The binder covered a largely helical surface of a DUF465 domain-containing protein from Saprospirales, where hydrophobic side chains lay among glutamines and charged residues.

Target sequence: MENVKIKDERIARISDLLEQIQSVDEMISLHEDKGDQEDLMLIQYKYRREQFLGELKEKLQELNINPSDLIAA

Starting nanobody (VHH) sequence: QLQLVESGGGLVQPGGSLRLSCEASGFTVSTSEMGWYRQAPGKQRELVAYIPVGGSPAYADSVKGRFTISRDNAKNTVYLQMNSLRPEDTAIYYCAKDSWSSKDPFANYWGKGTPVTVSS

Predicted complex (target, then binder):
Amino acid sequence: MENVKIKDERIARISDLLEQIQSVDEMISLHEDKGDQEDLMLIQYKYRREQFLGELKEKLQELNINPSDLIAA
Amino acid sequence: QLQLVESGGGLVQPGGSLRLSCEASGFTVSTSEMGWYRQAPGKQRELVAYIPVGGSPAYADSVKGRFTISRDNAKNTVYLQMNSLRPEDTAIYYCAKDSWSSKDPFANYWGKGTPVTVSS
């Protein structure tokens, strides 16, 4: 039976989400450093960041890690 | 497979109007992040209009008040209404759908584009 690492896919997605958030945060910082506060690309990056954070929350909850646990630590 | 087909471009005089259409297949526009980009000769492709899932449309400052992005869910189509056109709006206009659920948070699916020329 090849059921050795059932949560590898979930951990793999969490890893991708962290990288995606990091990449988006770098682009947000670049645009804010230029002073383009109402840049349409900045609005798009912030929207995508919110979606990635939402999915990260869901994946952590699937692993029995609640958001309150992270804050209390 | 995902497809985006733009239409409605053409030659128009300054001050004129055009309505671009983007017919989508392989996904539902009402549940997708959609945008219009344009690329003028020798320039980088730029986002000009954007409509997120569950949010209000947003626009680049250069087109704000003149361009309107909208969806028609029954036709699975996104529109760009372009009014008060200027020569600076001359470009190839591309419809885009997000693909940020892949590993690349900046990826989009692109149409083939529809050319718009604003000239006397």

All structures were predicted, and binding outcomes were computed from them rather than measured. Numbering runs sequentially along each chain, not by an antibody scheme. Each variant carried one binder mutation relative to the parent, the best design up to that point.

The first mutation, glycine 55 to arginine, altered a CDR2 position with no stable target contact. When introduced into this binder, it was predicted to improve binding, and the variant became the parent. The arginine lay against target Tyr47 and formed a salt bridge with Glu50, probably extending the interface.

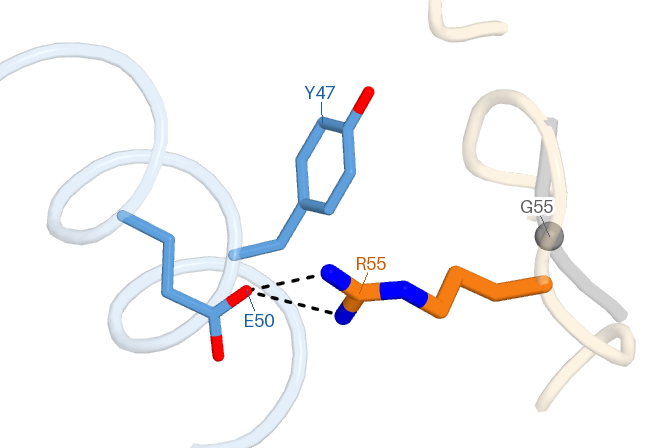
Glycine 55 to arginine beside Tyr47 and Glu50, with the old residue gray, the new one orange and target residues blue. Each close-up shows one of several predicted models, with close polar atoms joined by dashes; only those that persist from model to model count as bonds in the text.

Glutamate 33 to arginine replaced a CDR1 residue that hydrogen-bonded to target Gln44, touched Tyr47 and paired with Arg48. Our model estimated that this greatly diminished binding. No reliable pose emerged, although repulsion from target Arg48 was a plausible cause.

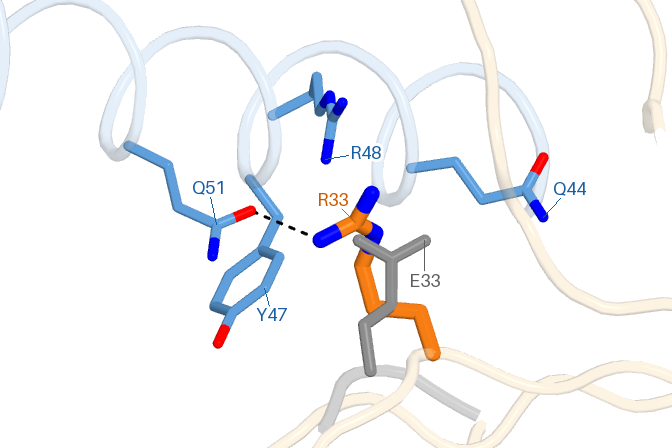
Glutamate 33 to arginine, with target Gln44, Tyr47, Arg48 and Gln51.

In CDR3, lysine 103 to leucine changed a side chain resting against target Asp16. The takeaway was that predicted binding deteriorated. Leucine only grazed target Gln20, and may have suited this polar, acidic patch less than a positive residue did.

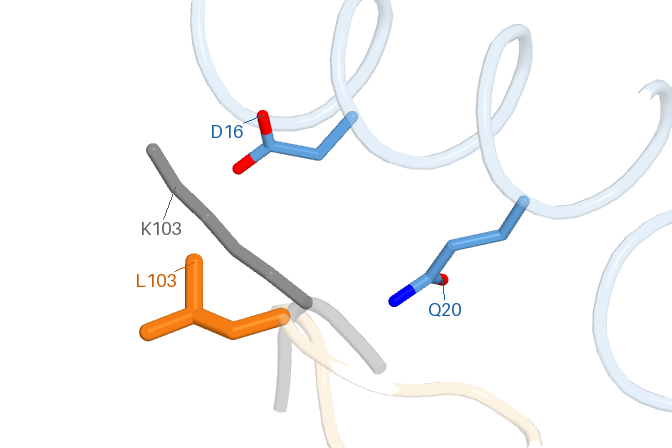
Lysine 103 to leucine, with target Asp16 and Gln20.

Proline 52 to arginine altered a CDR2 contact with target Tyr47. Benchmarked against the parent, the variant ranked about equally for predicted binding. Arginine kept that contact, and changes elsewhere perhaps cancelled out, as binder Asp98 replaced Glu33 in pairing with target Arg48.

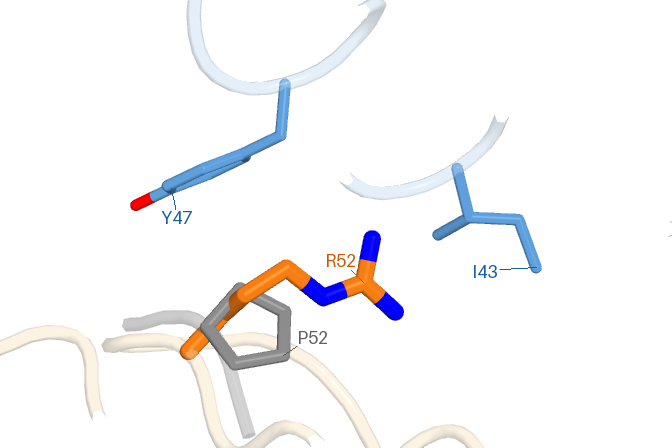
Proline 52 to arginine, with target Ile43 and Tyr47.

Tyrosine 50 to histidine replaced a CDR2 ring seated against target Leu40, Ile43, Gln44 and Tyr47. By the prediction, it probably impaired binding severely. The variant could not be placed with confidence; a smaller, more polar ring may have covered this mostly hydrophobic patch poorly.

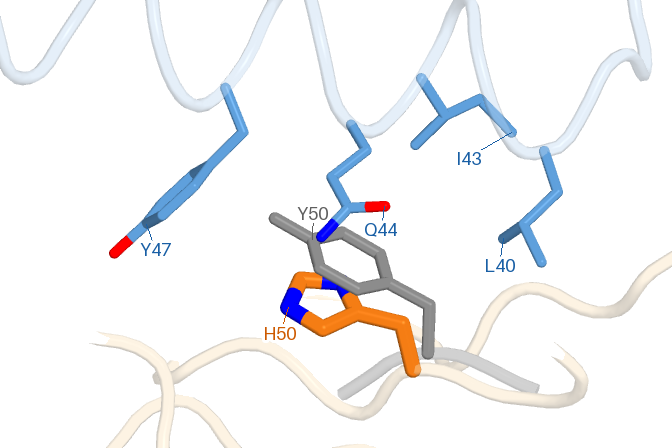
Tyrosine 50 to histidine, with target Leu40, Ile43, Gln44 and Tyr47.

Proline 105 to threonine changed a CDR3 residue that contacted target Gln20, Ser23 and Phe52 and made a backbone hydrogen bond to Arg48. As modelled, this was likely a poorer binder than the parent. Threonine merely brushed target Arg48, suggesting that the proline's close fit had been lost.

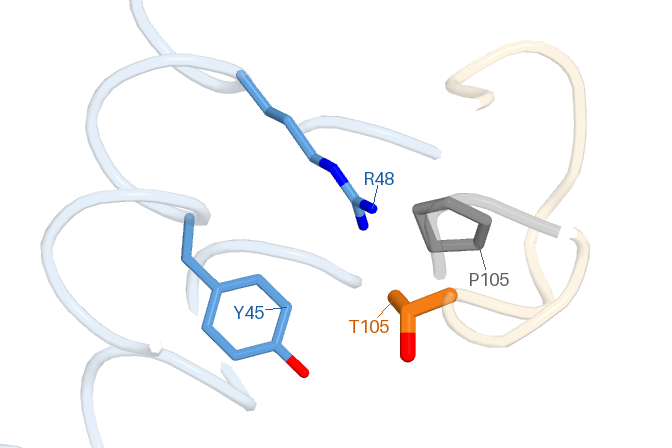
Proline 105 to threonine, with target Tyr45 and Arg48 and the old binder superposed on the new pose.

Proline 105 to glutamine removed the same ring from target Gln20, Ser23 and Phe52. In this binder, the mutation was predicted to impair binding. Glutamine touched target Gln20 and Phe52, hydrogen-bonded to the Gln20 backbone and kept the bond to Arg48, so the missing property may have been proline's rigidity.

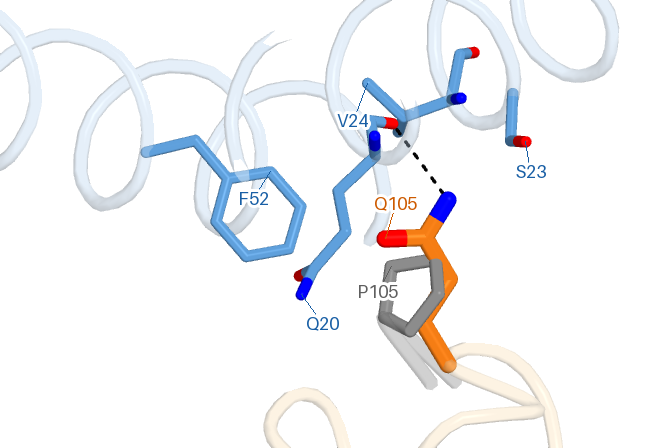
Proline 105 to glutamine, with target Gln20, Ser23, Val24 and Phe52.

Arginine 55 to histidine exchanged the CDR2 partner of target Tyr47 and Glu50. Our model estimated that binding diminished. No dependable pose was obtained, but a shorter, mostly neutral histidine would be unlikely to preserve the salt bridge.

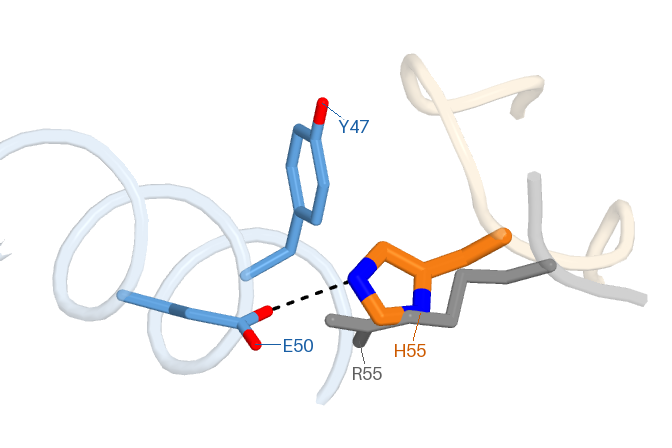
Arginine 55 to histidine, with target Tyr47 and Glu50.

Proline 105 to valine again altered the contact with target Gln20, Ser23 and Phe52. The computed result was a deterioration in binding. Valine fitted against target Gln20, Val24 and Phe52, but binder Trp100 and Ser102 lost their backbone hydrogen bonds to Gln20, consistent with proline shaping the loop.

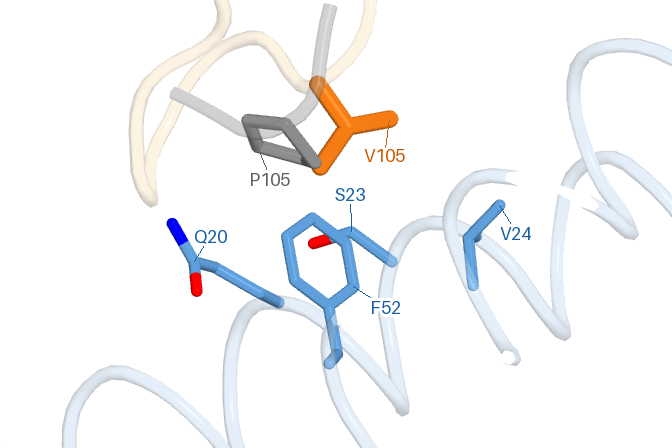
Proline 105 to valine, with target Gln20, Ser23, Val24 and Phe52.

Glutamate 33 to glycine removed the side chain that engaged target Gln44, Tyr47 and Arg48. Against the parent, the variant ranked higher for predicted binding and was carried forward. Glycine made no persistent contact, while binder Asp98 formed a salt bridge with target Arg48. Glutamate may have crowded this site, although the Asp98 pairing had also appeared in variants that did not improve.

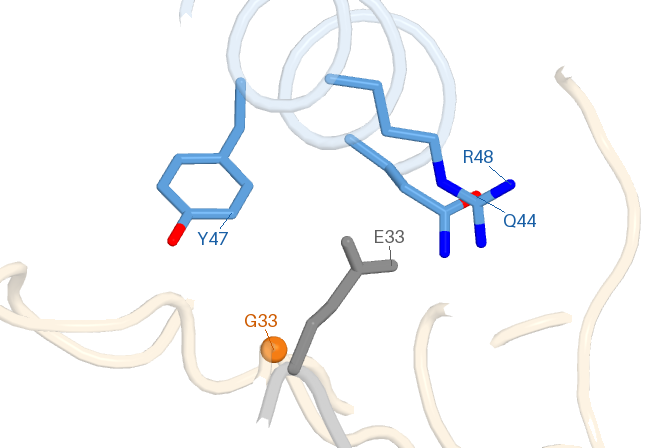
Glutamate 33 to glycine, with target Gln44, Tyr47 and Arg48.

Aspartate 98 to glutamine neutralized the CDR3 residue now paired with target Arg48. It probably impaired binding, according to the model. Glutamine still touched Arg48 but could not form a salt bridge, suggesting that the charge mattered.

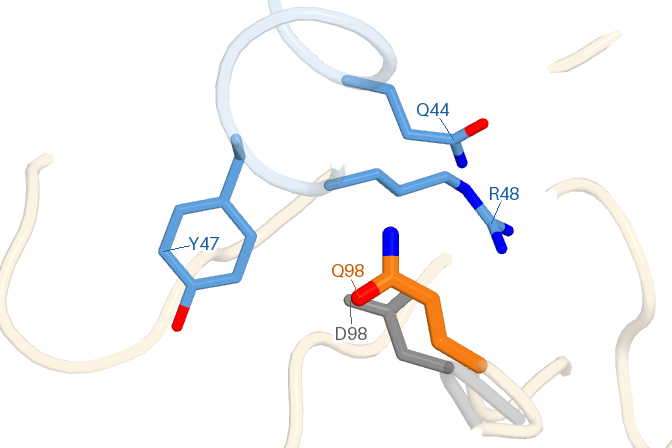
Aspartate 98 to glutamine, with target Gln44, Tyr47 and Arg48.

Tryptophan 100 to aspartate replaced a large CDR3 ring lying across target Arg48, Gln51 and Phe52. The variant was expected to be a far poorer binder than the parent. Aspartate made no lasting contact, and binder Phe106 and Ala107 lost backbone hydrogen bonds to target Arg48. The short acid presumably left this surface uncovered.

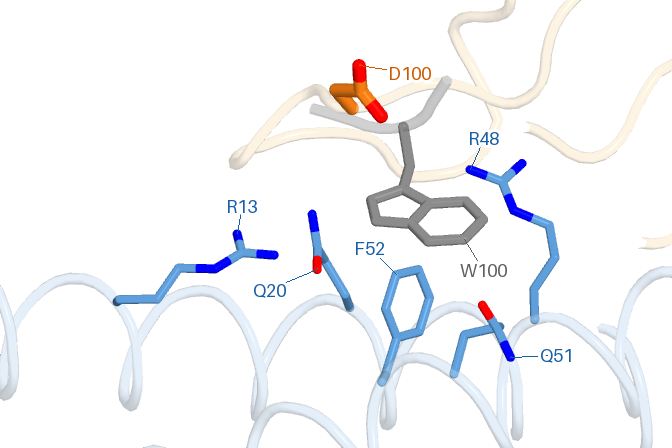
Tryptophan 100 to aspartate, with target residues including Arg48, Gln51 and Phe52.

Serine 102 to aspartate changed a CDR3 residue touching target Asp16. When introduced, it had no appreciable effect on predicted binding. A new salt bridge with target Arg13 was perhaps offset by repulsion from Asp16.

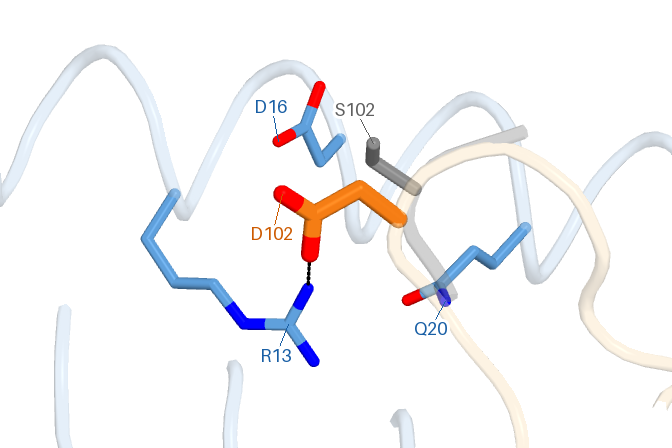
Serine 102 to aspartate, with target Arg13, Asp16 and Gln20.

Tyrosine 59 to phenylalanine removed a hydroxyl from a CDR2 residue that scarcely reached target Leu40. Our model estimated that binding was essentially unchanged. Phenylalanine remained equally peripheral, so the hydroxyl apparently contributed little.

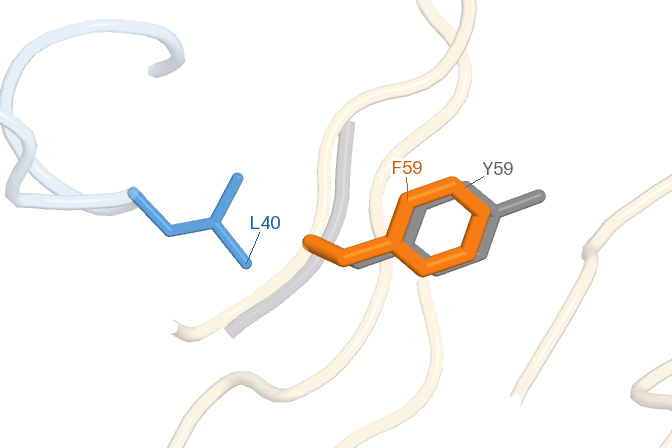
Tyrosine 59 to phenylalanine, with target Leu40.

Tryptophan 100 to arginine exchanged the ring covering target Arg48, Gln51 and Phe52. The upshot was that predicted binding held steady. Arginine retained the Gln51 and Phe52 contacts and paired with target Glu55, while approaching the like-charged Arg13. Its reach and salt bridge may have compensated for the lost ring.

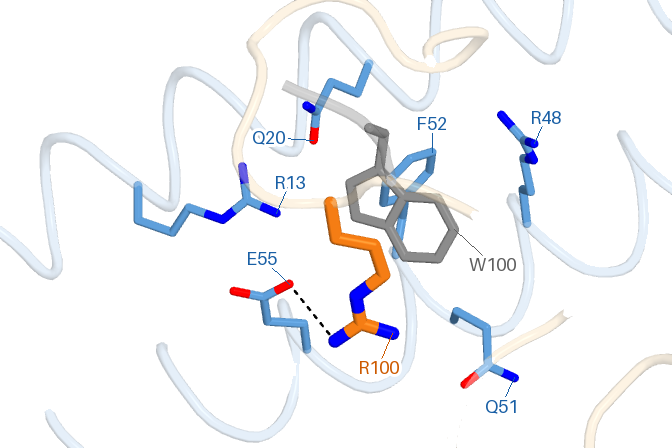
Tryptophan 100 to arginine, with target residues including Arg13, Gln51, Phe52 and Glu55.

Alanine 58 to leucine enlarged a CDR2 side chain set against target Ile43. Compared with the parent, the variant ranked far lower for predicted binding. Leucine touched both target Leu40 and Ile43, while binder Ala107 lost its backbone hydrogen bond to target Arg48. These contacts did not explain so large a decline, though the added bulk may have shifted the binder.

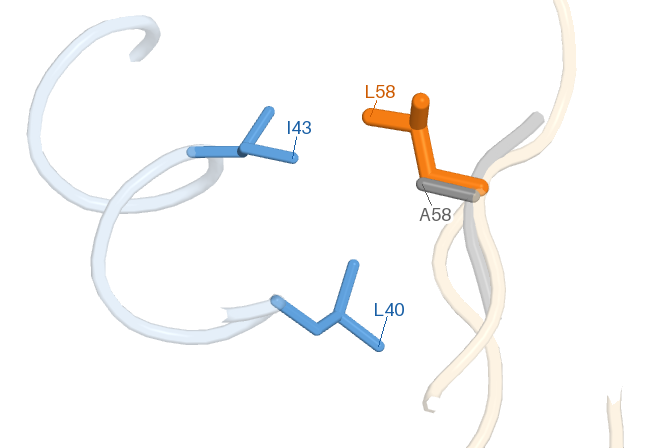
Alanine 58 to leucine, with target Leu40 and Ile43.

Serine 99 to aspartate altered a CDR3 position without a stable target contact. In the model it probably improved binding, and it was retained. Aspartate also stayed clear of the target, but the backbones of binder Ser102 and Lys103 replaced that of Ser101 in bonding to target Gln20, and Lys103 again met target Asp16. The benefit may therefore have come indirectly, through loop conformation.

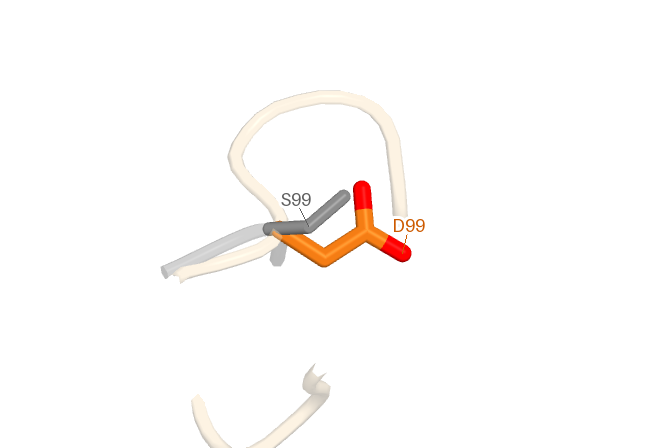
Serine 99 to aspartate, with no target residue near enough to be drawn.

The best design combined glycine 55 to arginine, glutamate 33 to glycine and serine 99 to aspartate. It ranked far above the start for predicted binding, and its interface was modelled with moderate confidence.

Final sequence: QLQLVESGGGLVQPGGSLRLSCEASGFTVSTSGMGWYRQAPGKQRELVAYIPVGRSPAYADSVKGRFTISRDNAKNTVYLQMNSLRPEDTAIYYCAKDDWSSKDPFANYWGKGTPVTVSS

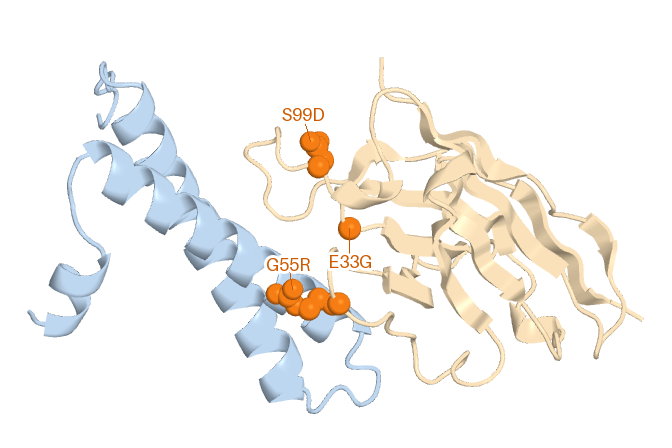
The final complex, with the target pale blue, the binder pale orange and side chains differing from the start as orange spheres.

Overall, the predictions favored a binder that covered two neighboring patches. Along target Leu40 to Glu50, they favored a large aromatic at binder position 50, a small side chain at 58 and a long cation at 55, supported by framework Tyr37 and Leu47. Around target Gln20, Arg48 and Phe52, they favored an acid at binder position 98, a large side chain such as tryptophan or arginine at 100, lysine at 103 and proline at 105, with binder Phe106 covering target Val24, Met27 and Tyr45. Glycine at 33 and aspartate at 99 were preferred without making steady contacts, while positions 52, 59 and 102 tolerated the mutations tried. The predictions disfavored arginine at 33, histidine at 50 or 55, bulk at 58, loss of charge at 98 or 103, a short acid at 100 and every tested replacement of Pro105.